The target was peptide-methionine (R)-S-oxide reductase from a flowering plant (Mesangiospermae), an enzyme that repairs oxidized methionine.

Target sequence: MAAAAATGSVQKGEEEWRAVLSPEQFRILRQKGTEYPGTGEYVDFNKEGIYGCAGCKTPLYKSTTKFNAGCGWPAFFDGIPGAITRTVDPDGRRIEINCAACGGHLGHVFKGEGFGTPTDERHCVNSVSLKFSPAEPSL

Starting design, an 85-residue minibinder: MIEISEMSKEELLKLAKNYVKYYRGMPKEYFEEFAGDFKEMEKEAERRNDEEAKRAFREFMELLERVHGVSKEEYYRSKKRILRQ

Structure prediction before any mutation:
Amino acid sequence: MAAAAATGSVQKGEEEWRAVLSPEQFRILRQKGTEYPGTGEYVDFNKEGIYGCAGCKTPLYKSTTKFNAGCGWPAFFDGIPGAITRTVDPDGRRIEINCAACGGHLGHVFKGEGFGTPTDERHCVNSVSLKFSPAEPSL
Amino acid sequence: MIEISEMSKEELLKLAKNYVKYYRGMPKEYFEEFAGDFKEMEKEAERRNDEEAKRAFREFMELLERVHGVSKEEYYRSKKRILRQ
Repeated sequence: MAAAAATGSVQKGEEEWRAVLSPEQFRILRQKGTEYPGTGEYVDFNKEGIYGCAGCKTPLYKSTTKFNAGCGWPAFFDGIPGAITRTVDPDGRRIEINCAACGGHLGHVFKGEGFGTPTDERHCVNSVSLKFSPAEPSL
Repeated sequence: MIEISEMSKEELLKLAKNYVKYYRGMPKEYFEEFAGDFKEMEKEAERRNDEEAKRAFREFMELLERVHGVSKEEYYRSKKRILRQ
């Protein structure tokens, strides 16, 4: 069975995270913050490669799933299998998405929006939660 | 976090215009995340008598009401913020 693990493989205490994350990264990844719309590094970014977790570096999204949703944050229609977990927000209105390895907050996933992508989903992700690695240098 | 009172004129205007630019793609729940910040930025634009910023904030509020059916009063009921005064 390919189970979505309930516990992540990367565990750190709060002090350890504060030591390795910038204050903004900590606010977003560990305290479930949201970056201001239109300000993130990856909002209009379209280079080929892999987006990993900024905290633990686990690969999360391939560039081939990134699309322009017009929402002020980078958007993806699918995650790398096993890399993303989901939790309903306490108020029941949104579905939070997290890095499966470290539990870092990524943003939220929305369904049924009709973007014409291969899935019925939009992962709306904070750029600060991500670190891009290019597949190959472009000439 | 950025202190609103310390933002340059250009920074404040850019943030205001981002709401206008992205309002169609932004889920209604996300508007609530920034309602407190929006209110304080609007107040700061008033304090500076910055007509460009004031116009951009009014434009967003008009779009919010027209497109999403959310009044200014209803929107500002949320106190959520990501920026600090």

The target site consisted mostly of loops: the T34–Y36–P37–G38 stretch, a glycine-rich segment ending at W73, and the basic pair R93 and R94. Strands supplied H108, F110, R122 and C124. Nothing was measured in the lab; all structures and effects came from computed predictions.

The first mutant, V20I with Y30A, was predicted to improve binding. In the binder's second helix, Y30 had touched target W73, R94, H108 and F110 and hydrogen-bonded to H108, whereas alanine kept only W73. Binder E33 gained a hydrogen bond to target T34, and position 20 stayed off the interface. The contacts did not readily explain the gain, but this became the parent sequence.

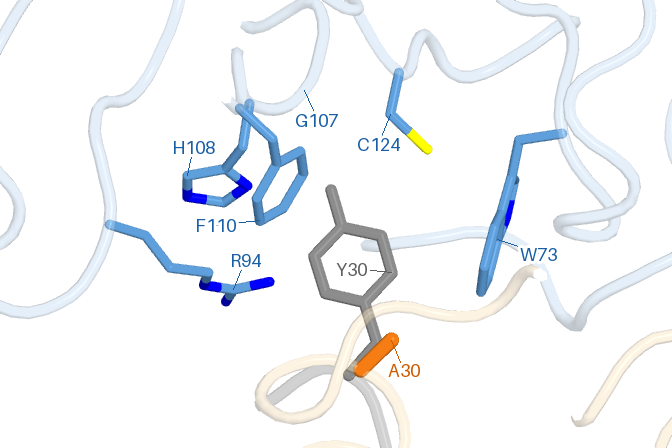
Y30A near target W73, R94, H108 and F110, with the old side chain gray, the new one orange and target residues blue. Dashes in these pictures mark polar contacts in a single prediction; the text counts only contacts that most of the models share.

E3G with A30Y left computed binding about the same. The restored tyrosine met target W73, F110 and C124 without hydrogen-bonding to H108, and G3 in the opening loop only grazed target Y36. Binder N18 and M41 lost contact with target P37 and Y36, respectively, perhaps offsetting the tyrosine. Neither mutation was kept.

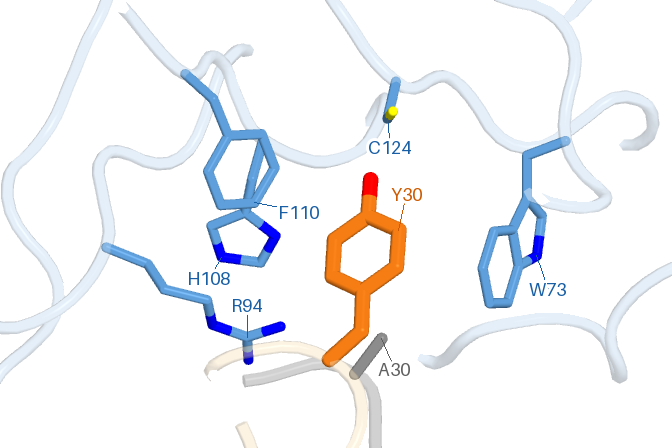
A30Y beside target W73, F110 and C124.

With A30Y, F31R, A56V and R66K, the modelled interaction got much stronger. Where alanine had reached only target W73, tyrosine now also met R94, H108, F110 and C124, and hydrogen-bonded to H108, including its backbone. The backbone of binder G25 also bonded to target R122. The other mutations made no steady contact, but since tyrosine had brought no net gain in the previous mutant, they may have helped seat it. All four entered the parent sequence.

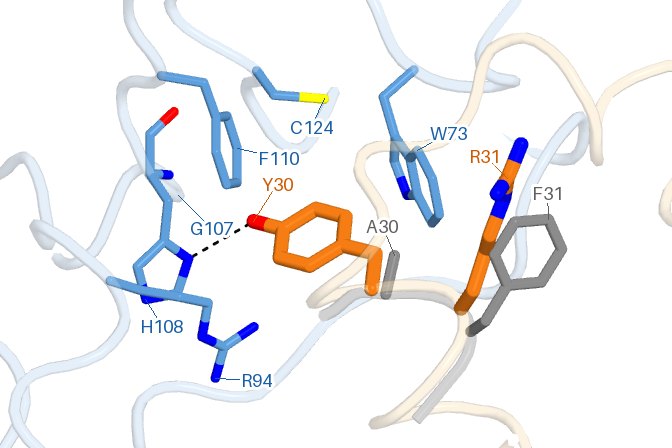
A30Y and F31R, with target W73, R94, H108, F110 and C124.

E33R with F34M, both in the second helix, was predicted to be harmful. Binder E33 had formed a salt bridge with target R94 and a hydrogen bond with T34; arginine, whose charge would repel R94, kept neither. Methionine traded the F34 ring's contacts with target T34 and W73 for one with P37. Either change could have been responsible, and both were dropped.

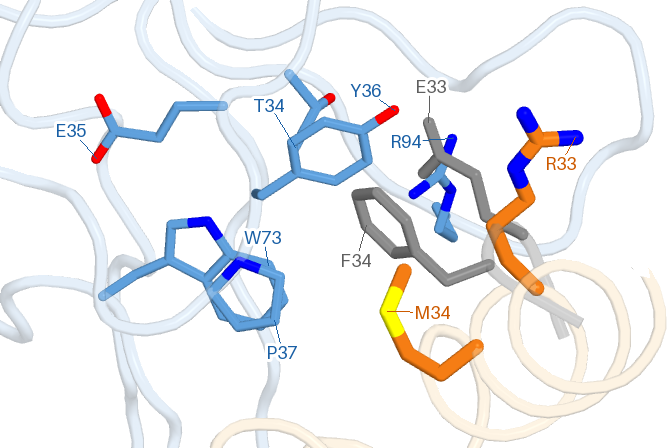
F34M and E33R near target T34, P37, W73 and R94.

Computed binding went up with I4V and K39E, although neither new side chain steadily touched the target. The binder's opening loop let go of target E24 and R27, while binder L15 gained a backbone hydrogen bond with target Y36, M41 regained contact with Y36, and Y22 reached target P37. The benefit was therefore probably indirect. This mutant became the parent sequence.

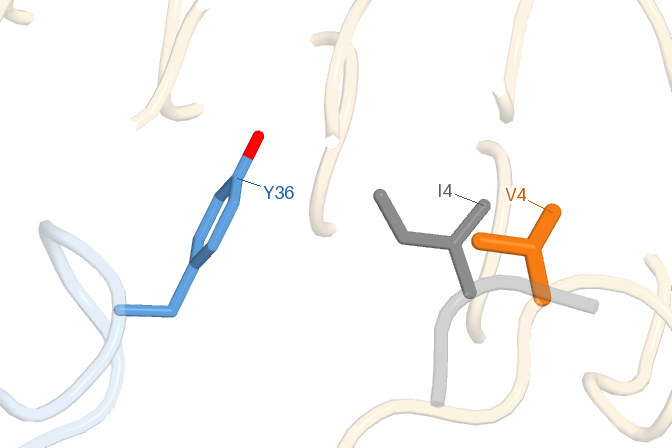
I4V beside target Y36.

Y19E with Y22H was expected to reduce affinity sharply, and no reliable binding pose emerged. In the first helix, Y22 had lain across target P37, G38, G70, C71 and G72, while Y19 only brushed Y36. A broad ring suits such exposed backbone, and histidine may have covered it poorly, though the new charge at 19 could also have mattered.

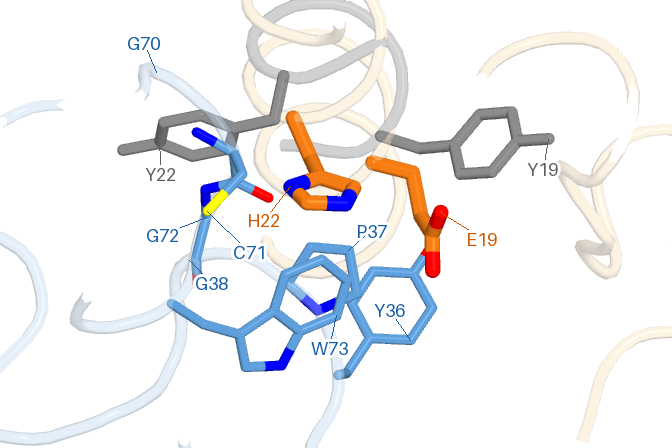
Y22H and Y19E laid onto the earlier design's pose, near target Y36, P37, G38 and G70–W73.

Y19V with E33N was predicted to impair binding severely. Neutral asparagine lost the salt bridge to target R94 and the hydrogen bond to T34, again suggesting a need for an acid there. Valine only skimmed target P37, but both Y19 replacements had now accompanied large losses, so that tyrosine may have supported the binder's fold. The parent sequence stood.

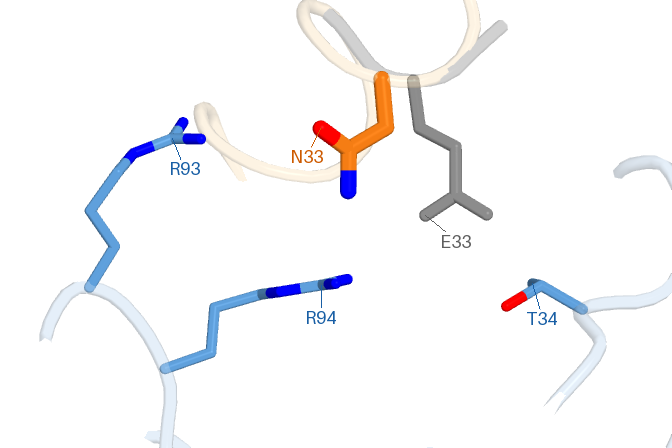
E33N near target T34, R93 and R94.

For M26A with R84Q, the modelled interaction got weaker. M26, in the loop between the binder's first two helices, had rested against target P37 and W73, and alanine made only glancing contacts. Glutamine removed a positive charge from the last helix near target R93, but any relief apparently did not make up for the lost hydrophobic bulk. The pair was rejected.

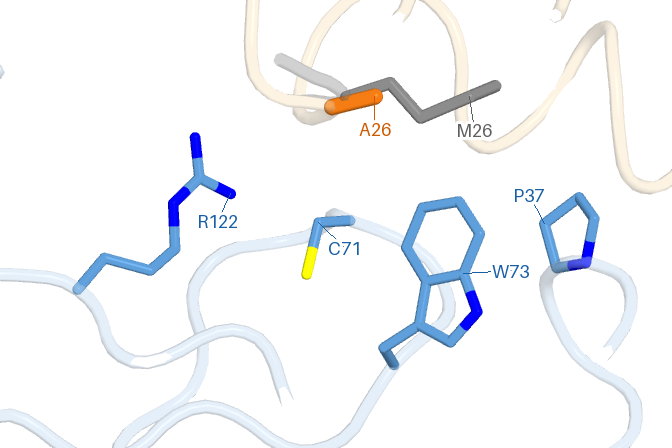
M26A among target P37, C71, W73 and R122.

Combining I2P, M26A, K79Y and R84K drove computed binding far down. Alanine again fell short, this time losing target W73 as well as P37, and binder Y30 again slipped off target H108. P2 scarcely met target Y36, and Y79 and K84 made no steady contact. The contacts did not show why this loss exceeded the previous one, and nothing was retained.

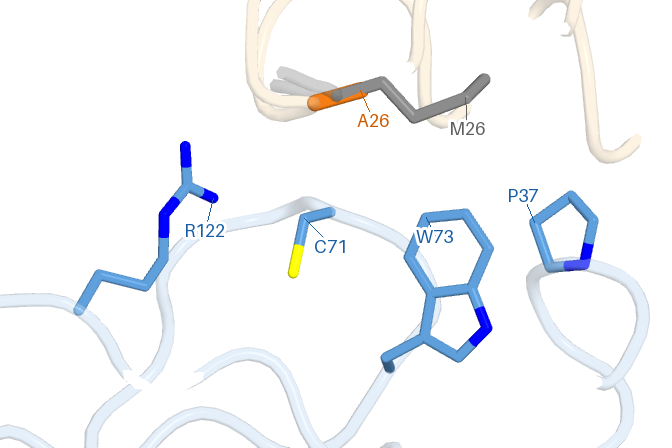
M26A with target P37, C71, W73 and R122.

The mutant carrying L15A, Y22F, E29Q and F38A was predicted to be very harmful. Shortening L15 in the first helix and F38 in the second removed their contacts with target Y36. Phenylalanine kept most of Y22's footprint except target G70, and Q29 stayed beside target R94, adding F110 but lacking the complementary charge. Uncovering Y36 was a plausible cause, though not an isolated one. The parent sequence was unchanged.

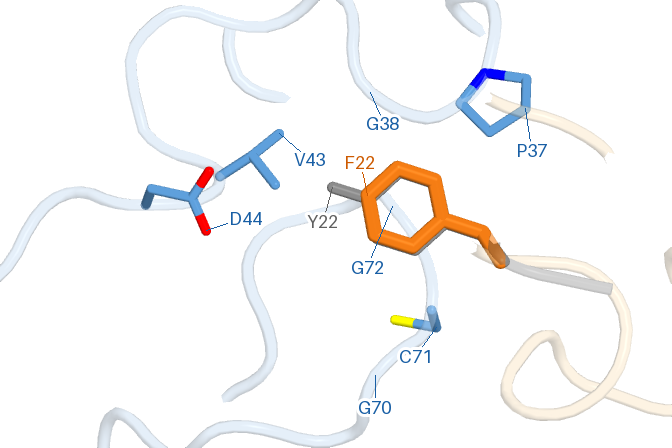
Y22F over target P37, G38, G70, C71 and G72.

E32Y with D37E made the modelled interaction much weaker. Tyrosine gave up the salt bridge from the second helix to target R93 and found no replacement. Binder position 37 stayed at the fringe of target Y36 with either acid, so the lost charge pair seemed the likelier cause. Both mutations were discarded.

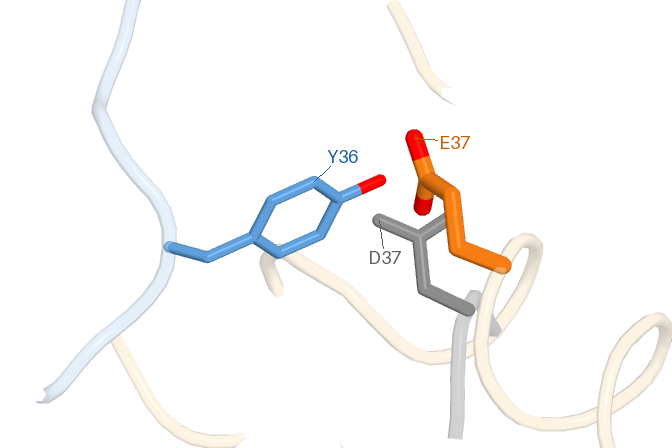
D37E beside target Y36.

G25V with E29W was expected to reduce affinity greatly, and the complex could not be modelled with confidence. G25, ending the first helix, had offered its backbone to target R122, and E29 had lain against target R94. Branched valine may have strained the turn, or tryptophan may have crowded the arginine. Neither was carried forward.

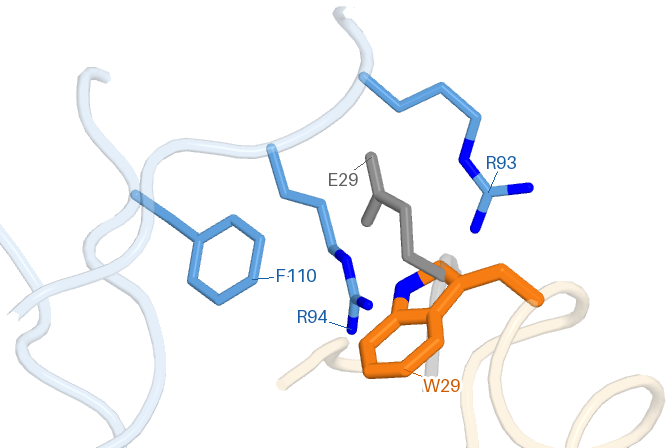
E29W near target R93, R94 and F110.

Computed binding fell steeply with M41Q and R84K. In the second helix, methionine had leaned on the ring of target Y36, which polar glutamine hardly reached. Binder L15 lost its backbone hydrogen bond there too, as in many mutants of this parent sequence. K84 moved clear of target R93, yet its share of the result could not be separated. The parent sequence remained.

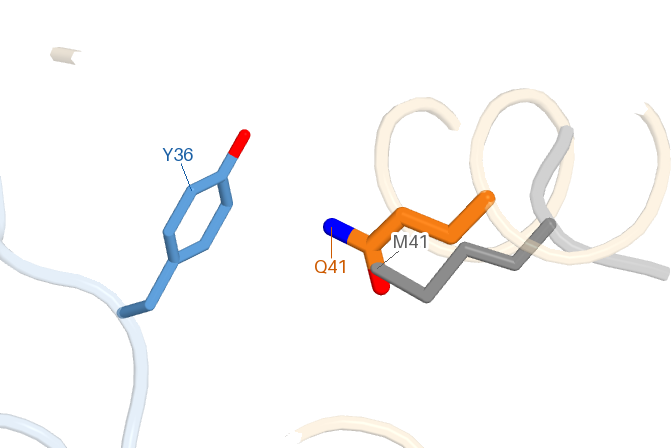
M41Q beside target Y36.

Y30E with M61A was predicted to impair binding heavily. Glutamate gained a salt bridge to target R94 and still touched F110, but lost T34, W73 and H108. Because alanine had been tolerated here earlier, a charge in this aromatic patch may have cost more than the missing ring. M61A, off the interface in the third helix, could also have loosened the fold. Both were dropped.

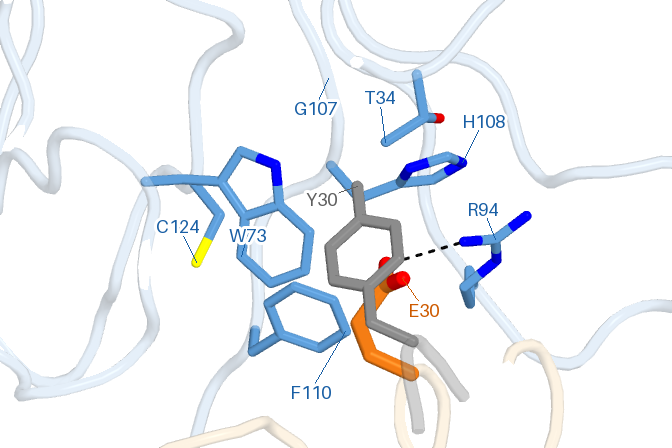
Y30E among target T34, W73, R94, H108 and F110.

N18L with G25Q lowered computed binding. In the first helix, leucine touched target G38 and T39 but could not reproduce asparagine's hydrogen bond to the P37 backbone. Q25 reached target G70, while its backbone bond to R122 disappeared. The new contacts apparently did not repay the lost hydrogen bonds, and the mutant was set aside.

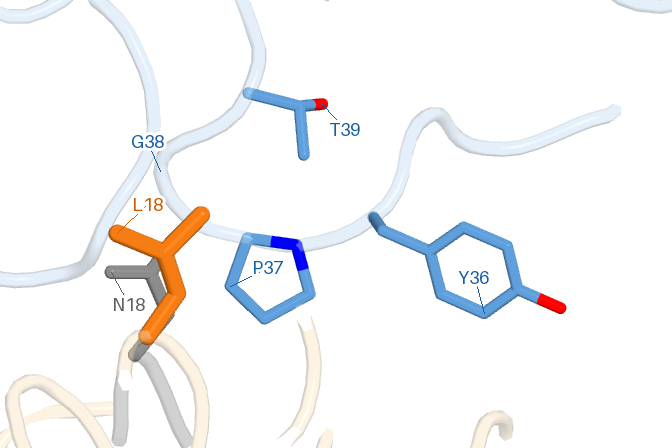
N18L along target Y36, P37, G38 and T39.

F34Y with R84K was predicted to be strongly harmful. Binder F34 had nestled among target T34, Y36, P37 and W73, but tyrosine kept only W73, suggesting little room for a hydroxyl. However, every mutant containing R84K had fared very poorly, so F34Y could not take all the blame. The parent sequence was retained.

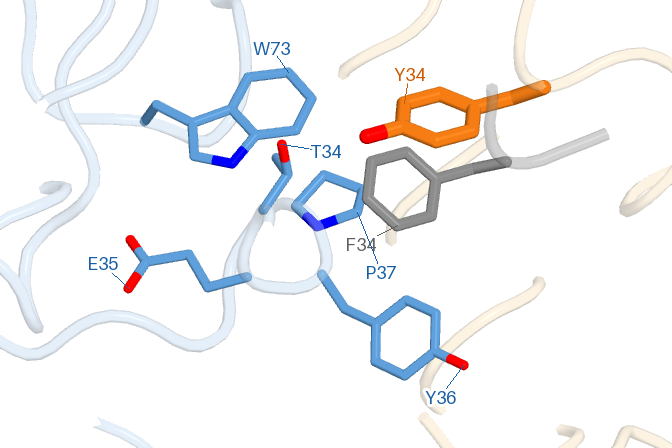
F34Y among target T34, Y36, P37 and W73.

With M26V, E29I, F34M and D37Q, the modelled interaction weakened greatly. V26 touched target C71 and W73 but lost P37, and M34 only grazed P37, so the binder's hydrophobic center probably fitted less well. I29 spread over target R93, R94 and F110 without an opposing charge, while Q37 remained marginal at target Y36. None was kept.

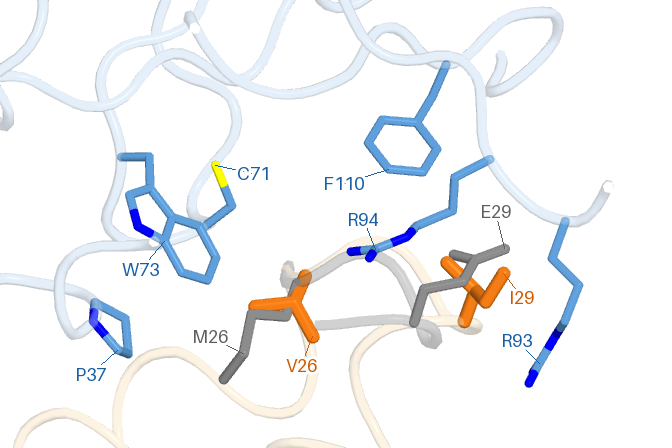
M26V and E29I near target P37, C71, W73, R93, R94 and F110.

The best design was thus the parent sequence established by I4V and K39E, which also carried V20I, F31R, A56V and R66K, with Y30 restored. It had a confidently modelled interface and was predicted to bind far better than the start. None of its mutations steadily touched the target, so they presumably worked by positioning existing contacts.

Final design: MIEVSEMSKEELLKLAKNYIKYYRGMPKEYREEFAGDFEEMEKEAERRNDEEAKRVFREFMELLEKVHGVSKEEYYRSKKRILRQ

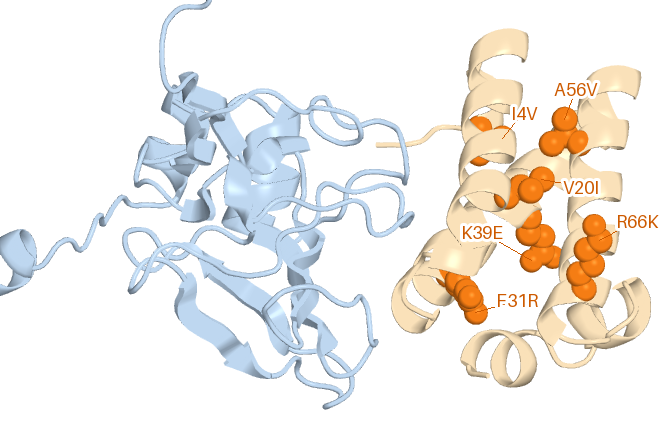
The final complex, with the target pale blue, the binder pale orange and side chains that differ from the start as orange spheres.

Although no mutation was tested alone, the predictions favored a hydrophobic center of binder M26 and F34 against target P37 and W73, with Y22 covering the glycine-rich loop and L15 and M41 flanking target Y36. They favored tyrosine at binder position 30 when it could hydrogen-bond to target H108, although alanine was tolerated. At the edges, they favored acids at binder 32 and 33 for target R93 and R94, N18 for the target P37 backbone, and G25 near target R122. They disfavored a charge at binder 30, shorter side chains at 15 or 26, polar ones at 34 or 41, bulk at 25 and, less certainly, replacing Y19, E29 or R84.